# Nanobody mutations against a bacterial DUF3024 protein

The target is a bacterial DUF3024 domain-containing protein. Its site spans several beta strands and nearby loops, mixing lysine and arginine with aromatic side chains.

Target sequence: MRMLNVLKAFQSIVKTYTVELFERETNCKRLKATITFIDGSKLFIKDYNFSSERKYSYHWADRYGKLIIRWDNAPHWHQLTTFPHHKHIGSSERVEPSLEIDLNSVLMFIKRQISD

Starting nanobody (VHH) sequence: EVQLVESGGGLVQPGGSLRLSCAASGFTISDYAVAWFRQAPGKEREGVSGINTRAGYTYYADSVKGRFTISSDNAKNTVYLQMNSLRPEDTAVYYCARLEYLSDDGIDPDDVKYWGKGTLVTVSS

A model of the two together, with the target as the first chain:
Amino acid sequence: MRMLNVLKAFQSIVKTYTVELFERETNCKRLKATITFIDGSKLFIKDYNFSSERKYSYHWADRYGKLIIRWDNAPHWHQLTTFPHHKHIGSSERVEPSLEIDLNSVLMFIKRQISD
Amino acid sequence: EVQLVESGGGLVQPGGSLRLSCAASGFTISDYAVAWFRQAPGKEREGVSGINTRAGYTYYADSVKGRFTISSDNAKNTVYLQMNSLRPEDTAVYYCARLEYLSDDGIDPDDVKYWGKGTLVTVSS
């Protein structure tokens, strides 16, 4: 129920949401979901937890589908201080360190951008 | 009802060209990303190219850059894939797909909500 608790904490910016995949097994948790925000932008969520590793992608796009920010932990950017965590701003080629590494921190970031 | 109908596949010699069409119904192609995937025998389905007209960008897999061109005709609600300089390794079933979003560094079959039935392209001498 972590997803539902997070959605309630951020309900002021959430217009609607869909959970496309939710699996919980002994050593594997998978979440795939989509949040539509009150400004029409969307967050596409993939958060896969295996017993020894985690893979996530949070893709934030405007109402037209243009990338705003994508947060992920694919291990391609070894030079970043937050490796493997990083964010792509505006395009996949513009990569920065990221302190946002989970759904809660990503939603806090988005809330600040949509609200005051 | 959302439908994607591919056409234009066939047999062509190496170095030849084909144009695939994807006629969409049940949605407006400029409101979503539309992409082409392909599946060669014994291989997994892989992303080939995608277009998001409203967001103003396209994607091409490295293996097809410079040879394939994706385009759209919004009046006909149709997406095209122009395939030039075809090679035997381009032999595959090509699928049209609707995506909720398009990434400029890759497209993932896991992000596909609707698939077409596919059209076979065979590149053989």
């Amino acid at each position: 129920m972590r997803m539902l608790n997070v959605l309630k904490a951020f309900q002021s910016i959430v217009k609607t949401y869909t959970v496309e995949l939710f699996e919980r097994e002994t050593n594997c948790k998978r979440l795939k979901a989509t949040i539509t925000f009150i400004d029409g932008s969307k967050l596409f969520i993939k958060d896969y937890n295996f017993s020894s590793e985690r893979k996530y992608s949070y893709h934030w796009a405007d109402r037209y589908g243009k990338l705003i920010i994508r947060w992920d932990n694919a291990p391609h950017w070894h030079q970043l201080t937050t490796f493997p965590h990083h964010k792509h701003i505006g395009s996949s080629e513009r990569v920065e360190p990221s302190l946002e590494i989970d759904l809660n921190s990503v939603l806090m970031f988005i809330k600040r951008q949509i609200s005051d | 009802e959302v439908q994607l109908v591919e056409s234009g596949g066939g047999l062509v010699q190496p170095g030849g060209s084909l144009r695939l069409s994807c006629a969409a119904s049940g949605f407006t192609i400029s409101d979503y990303a539309v992409a082409w995937f392909r599946q060669a025998p014994g291989k997994e389905r892989e992303g080939v190219s995608g277009i998001n007209t409203r967001a103003g960008y396209t994607y091409y897999a490295d293996s097809v850059k410079g040879r394939f061109t994706i385009s759209s005709d919004n009046a006909k609600n149709t997406v095209y894939l122009q395939m030039n300089s075809l090679r035997p390794e381009d032999t595959a079933v090509y699928y049209c797909a609707r995506l909720e979003y398009l990434s400029d560094d890759g497209i993932d079959p896991d992000d596909v909500k609707y698939w077409g039935k596919g059209t076979l392209v065979t590149v053989s001498s």

All structures and binding outcomes here are computational estimates, and none has been measured. Numbering is sequential along each chain and follows no antibody scheme. Each variant is built on, and compared with, the best design so far, called the reference.

## Tyr57 to Thr

Binder Tyr57, in CDR2, only grazes the target loop at Gly65, Lys66 and Leu67. Here's what threonine does to this binder: it raises predicted affinity, and the variant becomes the reference.

Thr57 makes no lasting target contact. Removing a bulky ring may let CDR2 settle against the loop, though the contacts alone do not explain the gain.

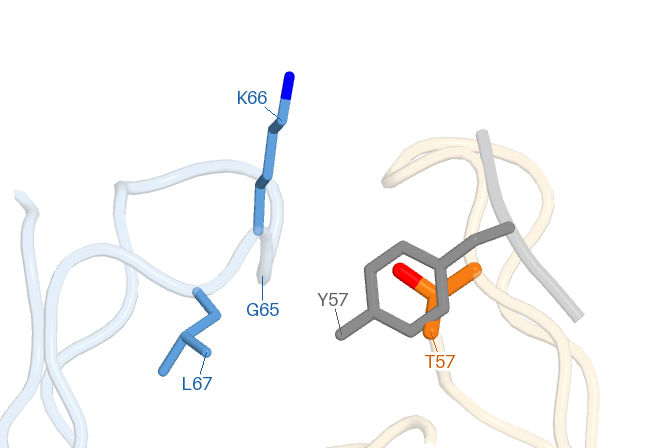
Tyr57 to Thr, with the old side chain gray, the new one orange, and target Gly65, Lys66 and Leu67 blue. The close-ups each come from a single predicted structure, whose polar contacts are dashed; the description keeps to bonds found in a majority of the models.

## Asp104 to Gln

In CDR3, binder Asp104 hydrogen-bonds to the backbone and side chain of target Ser92. If glutamine is tested here, it is expected to come out behind the reference, so aspartate stays.

Gln104 finds no stable partner, and binder Asp105 now lies near the like-charged target Asp72. The longer, neutral amide probably fits this loop less well than a short carboxylate.

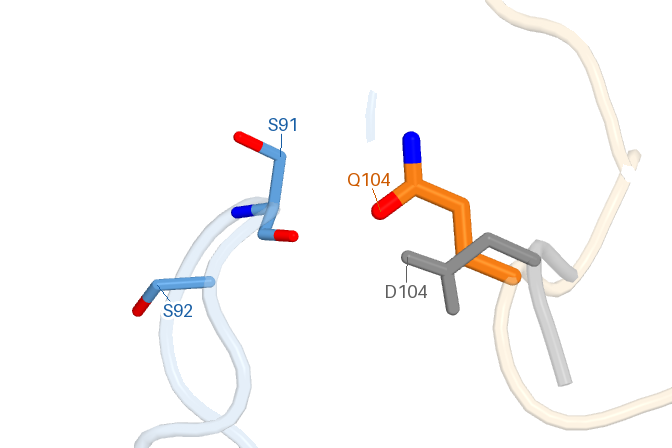
Asp104 to Gln beside target Ser91 and Ser92.

## Glu100 to Arg

Binder Glu100, in CDR3, rests against target Phe44. Bottom line on arginine here: improved predicted binding, and the mutation is carried forward.

Arg100 lies against target Lys32 and Phe44, forms a salt bridge with Glu20, and hydrogen-bonds to the backbone of Ala33 and Ile45. Binder Asp110 also gains a salt bridge to target Lys32 and recovers its starting links to Lys46 and Tyr48. Arginine likely helps because its long side chain can donate hydrogen bonds to backbone carbonyls, which glutamate cannot.

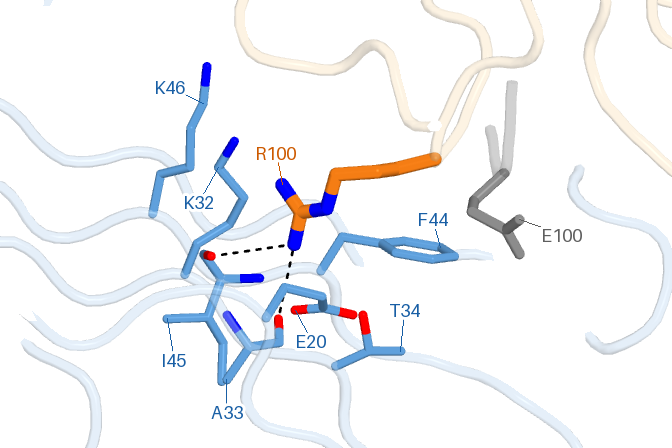
Glu100 to Arg among target Glu20, Lys32, Ala33, Phe44 and Ile45.

## Asp111 to Ile

Binder Asp111, in CDR3, forms a salt bridge with target Lys46. Here's what isoleucine does: it sharply lowers predicted affinity, and the reference stands.

Ile111 has no persistent contact, and binder Asp110 stops leaning on target Tyr48. A hydrocarbon cannot pair with lysine, so the mutation probably disrupts the acidic cluster that binder Asp108, Asp110 and Asp111 form around that charge.

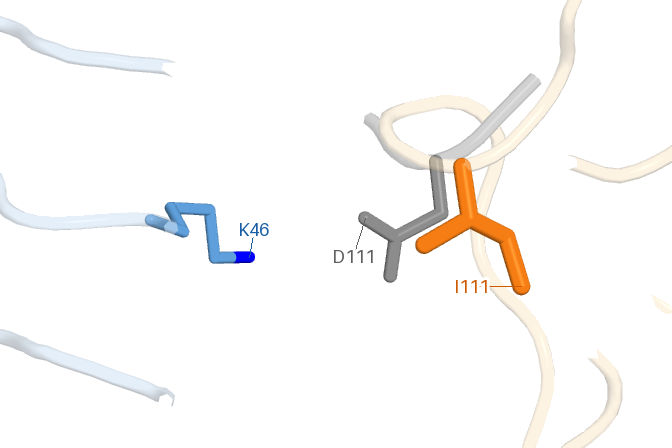
Asp111 to Ile beside target Lys46.

## Asn52 to Thr

Binder Asn52, in CDR2, brushes target Tyr64 and Gly65. If the threonine variant is tested, it is predicted to trail the reference, so asparagine is kept.

Thr52 loses those light contacts. Farther away, binder Arg100 loses its bond to the target's Ile45 backbone, and binder Asp110 its packing against target Tyr48. Asparagine may support the overall binding geometry despite making little contact itself.

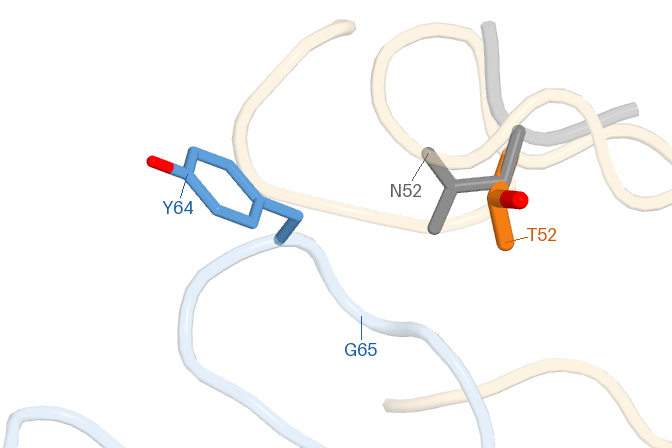
Asn52 to Thr near target Tyr64 and Gly65.

## Asp105 to Phe

Binder Asp105, in CDR3, forms a salt bridge with target Arg70 and sits against Ser92. Bottom line on phenylalanine: much poorer predicted binding, and the mutation is dropped.

The variant cannot be placed reliably on the target, so its contacts are unknown. Losing the charge pair while adding a bulky ring is a plausible cause.

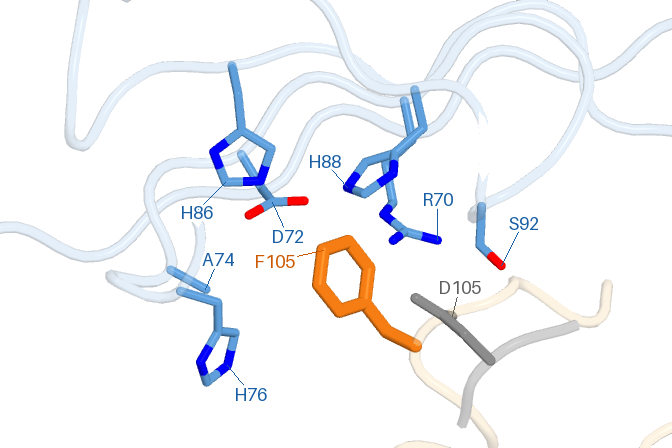
Asp105 to Phe, laid onto the earlier design's pose, near target Arg70, Asp72, His88 and Ser92.

## Asp105 to Glu

This mutation lengthens the binder's acidic side chain facing target Arg70 and Ser92. Here's what it does: it leaves predicted affinity about unchanged, and the reference keeps aspartate.

Glu105 preserves both the salt bridge and the packing, although it comes near the negative charge of target Asp72. Charge seems to matter more here than exact length.

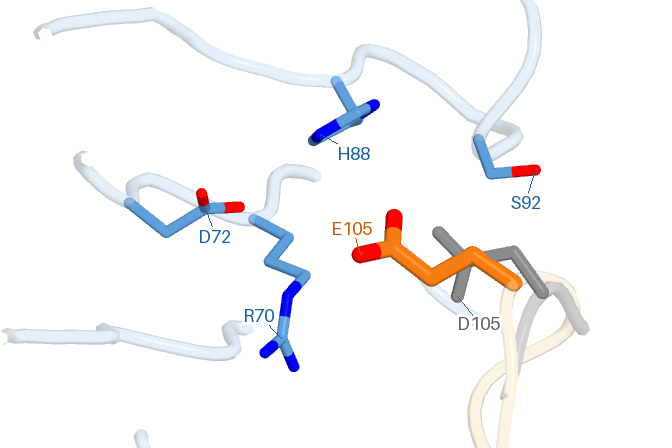
Asp105 to Glu with target Arg70, Asp72, His88 and Ser92.

## Asp105 to Trp

Tryptophan puts a large indole in place of the binder carboxylate that pairs with target Arg70. If tested, this variant is expected to fall behind the reference, and it is not kept.

The binder shifts, with Trp105 lying against target Lys55, Asn73, Ala74 and Pro75 and hydrogen-bonding to Asn73 and the Tyr56 backbone. Binder Asp104 takes over target Arg70, but binder Ala55 loses its hold on target Tyr64 and Gly65, and binder Arg100 its bond to target Ala33. The new contacts apparently do not repay those losses.

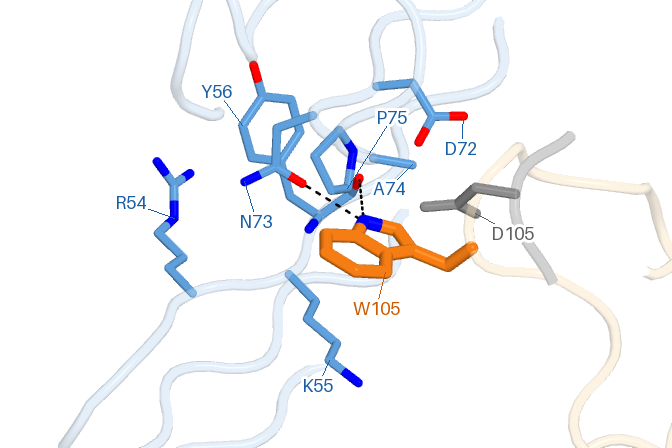
Asp105 to Trp, with the old binder laid onto the new pose, near target Lys55, Tyr56, Asn73, Ala74 and Pro75.

## Asp105 to His

Histidine replaces binder Asp105, the partner of target Arg70 and Ser92, with a polar, mostly neutral ring. Bottom line on this mutation: far poorer computed binding, so the reference is unchanged.

The pose moves again. His105 meets target Lys55, Asn73 and Ala74 and hydrogen-bonds to Asp72, Asn73 and the Tyr56 backbone. Binder Asp104 picks up target Arg70, while binder Ala55 and Arg100 suffer the same losses as with tryptophan. Extra hydrogen bonds seem a poor trade for the original arrangement.

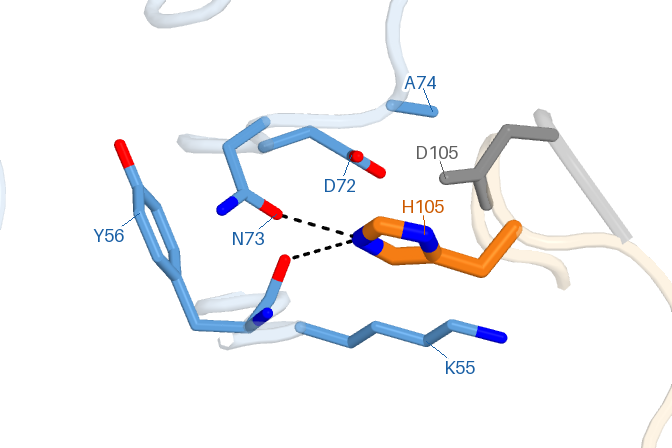
Asp105 to His, with the old binder laid onto the new pose, near target Lys55, Tyr56, Asp72, Asn73 and Ala74.

## Arg54 to Asp

Binder Arg54, in CDR2, lies against target Tyr64. Here's what reversing its charge does: it lowers modelled affinity, so arginine stays.

Asp54 only skims the tyrosine. It is probably too short to cover the aromatic ring as arginine can.

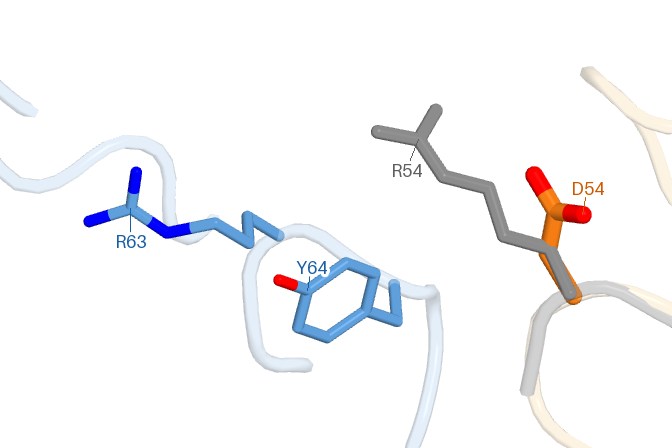
Binder Arg54 to Asp beside target Arg63 and Tyr64.

## Asp104 to Asn

Asparagine keeps the size but removes the charge of binder Asp104, which hydrogen-bonds to target Ser92. If tested, the variant is predicted to finish behind the reference, and it is set aside.

Asn104 loses those bonds and makes only glancing contact with target Ser91. Together with the glutamine result, this suggests that the carboxylate itself matters.

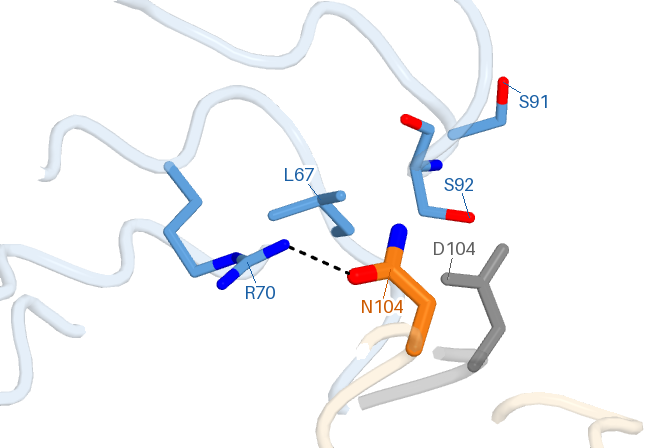
Asp104 to Asn with target Leu67, Arg70, Ser91 and Ser92.

## Ile29 to Val

Binder Ile29, in CDR1, has no consistent contact with the target. Bottom line on valine: improved predicted binding, and this variant becomes the reference.

Val29 makes no regular contact either, so the interface does not explain the gain. An effect on the nanobody's own loop packing is possible.

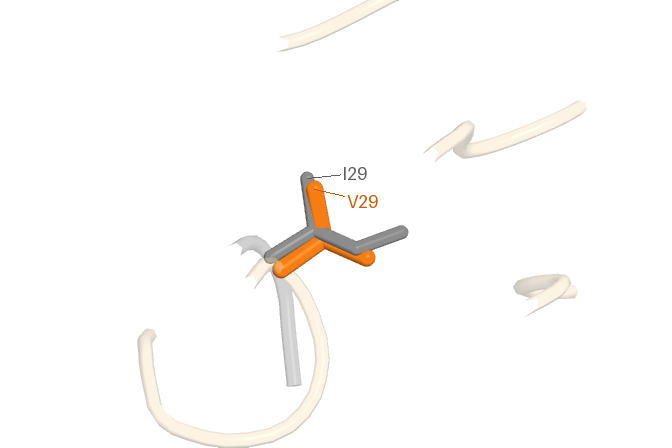
Ile29 to Val, with no target residue close enough to draw.

## Arg100 to Glu

Binder Arg100 now rests on target Lys32 and Phe44 and bonds to the backbone of Ala33 and Ile45. Here's what restoring glutamate does: it lowers predicted affinity, so arginine remains.

Glu100 still touches target Phe44 and pairs with Lys32, but lacks the backbone bonds and sits near the like-charged Glu20. Binder Asp110 loses its salt bridge to target Lys32 and its packing against Tyr48, perhaps because the acids compete for that lysine.

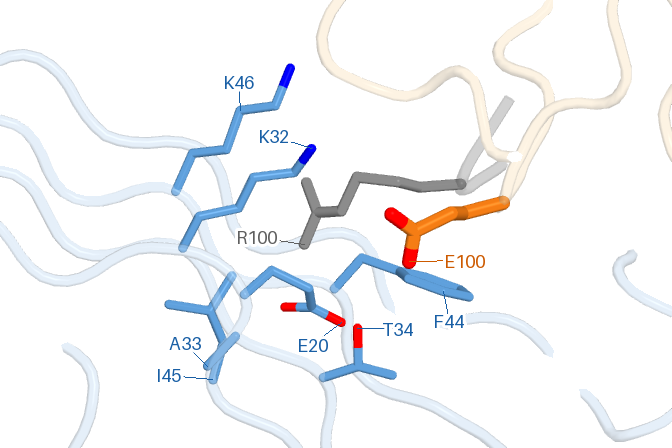
Arg100 to Glu among target Glu20, Lys32, Ala33, Phe44 and Ile45.

## Asp104 to Phe

Binder Asp104 still hydrogen-bonds to target Ser92. If phenylalanine is tested here, it is expected to land far behind the reference, and it is not adopted.

No dependable binding arrangement emerges. The ring cannot replace the hydrogen bond and may also crowd the loop.

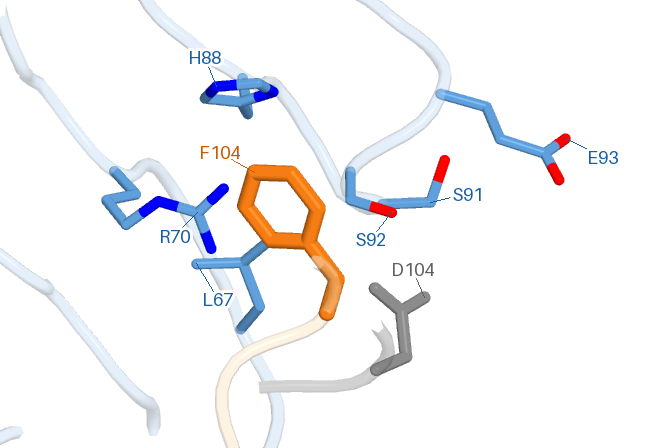
Asp104 to Phe, laid onto the earlier design's pose, near target Arg70, Ser91, Ser92 and Glu93.

## Tyr101 to Gly

Binder Tyr101, in CDR3, nestles against target Phe44 and His59. Bottom line on glycine: much poorer modelled binding, so tyrosine is retained.

The variant's position on the target is uncertain. Glycine removes the aromatic surface and likely makes CDR3 more flexible as well.

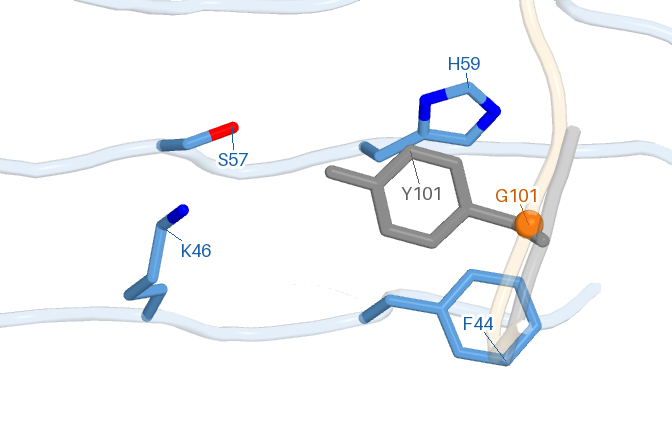
Tyr101 to Gly with target Phe44, Lys46, Ser57 and His59.

## Asp105 to Gly

Glycine removes the binder side chain that engages target Arg70 and Ser92. Here's what that does: it greatly lowers predicted affinity, and the reference holds.

Gly105 bonds to target Ser92 through its own backbone, but the salt bridge is gone, and binder Arg100 loses its bond to target Ile45. Since glycine adds no bulk, lost charge is the likeliest common cause of the setbacks at this position.

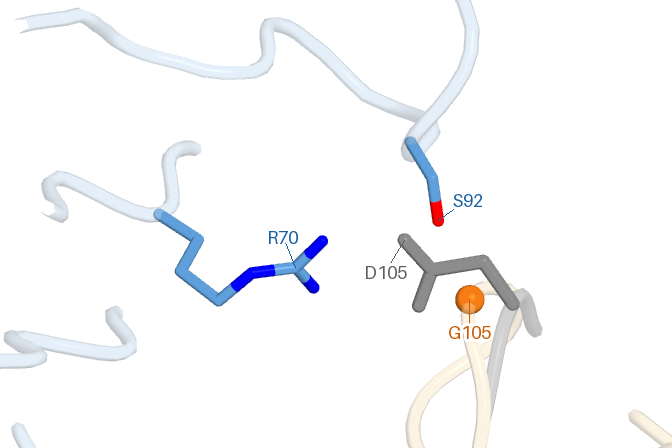
Asp105 to Gly beside target Arg70 and Ser92.

## Final design: Tyr57 to Thr, Glu100 to Arg and Ile29 to Val

The best design overall combines these three mutations. It is predicted to bind far better than the start, with a confidently modelled interface.

Final sequence: EVQLVESGGGLVQPGGSLRLSCAASGFTVSDYAVAWFRQAPGKEREGVSGINTRAGTTYYADSVKGRFTISSDNAKNTVYLQMNSLRPEDTAVYYCARLRYLSDDGIDPDDVKYWGKGTLVTVSS

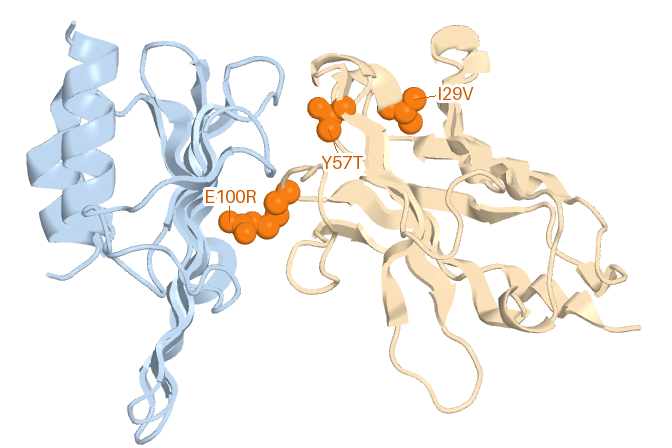
The whole final complex, with the target pale blue, the binder pale orange and the side chains that differ from the start as orange spheres.

## What this target wants from a binder

The predictions favor an interface carried by a largely acidic CDR3. Binder position 104 prefers aspartate for target Ser92, position 105 takes aspartate or glutamate for target Arg70, and Asp111 pairs with target Lys46. Binder Ser103, Asp108 and Asp110 also make polar contacts, though no variant probes them.

Around target Phe44, the predictions favor binder Tyr101 for aromatic packing and Arg100 for reaching the strand backbone. In CDR2, Arg54 and Ala55 cover the target's Tyr64 to Lys66 loop. Binder Asn52, Thr57 and Val29 are preferred over the alternatives tried despite little or no direct contact.

The changes to avoid, by these predictions, are neutralizing binder positions 104, 105 or 111, putting an acid at 54 or 100, and stripping the ring from 101. Large side chains that win local contacts while shifting the whole binder are also disfavored.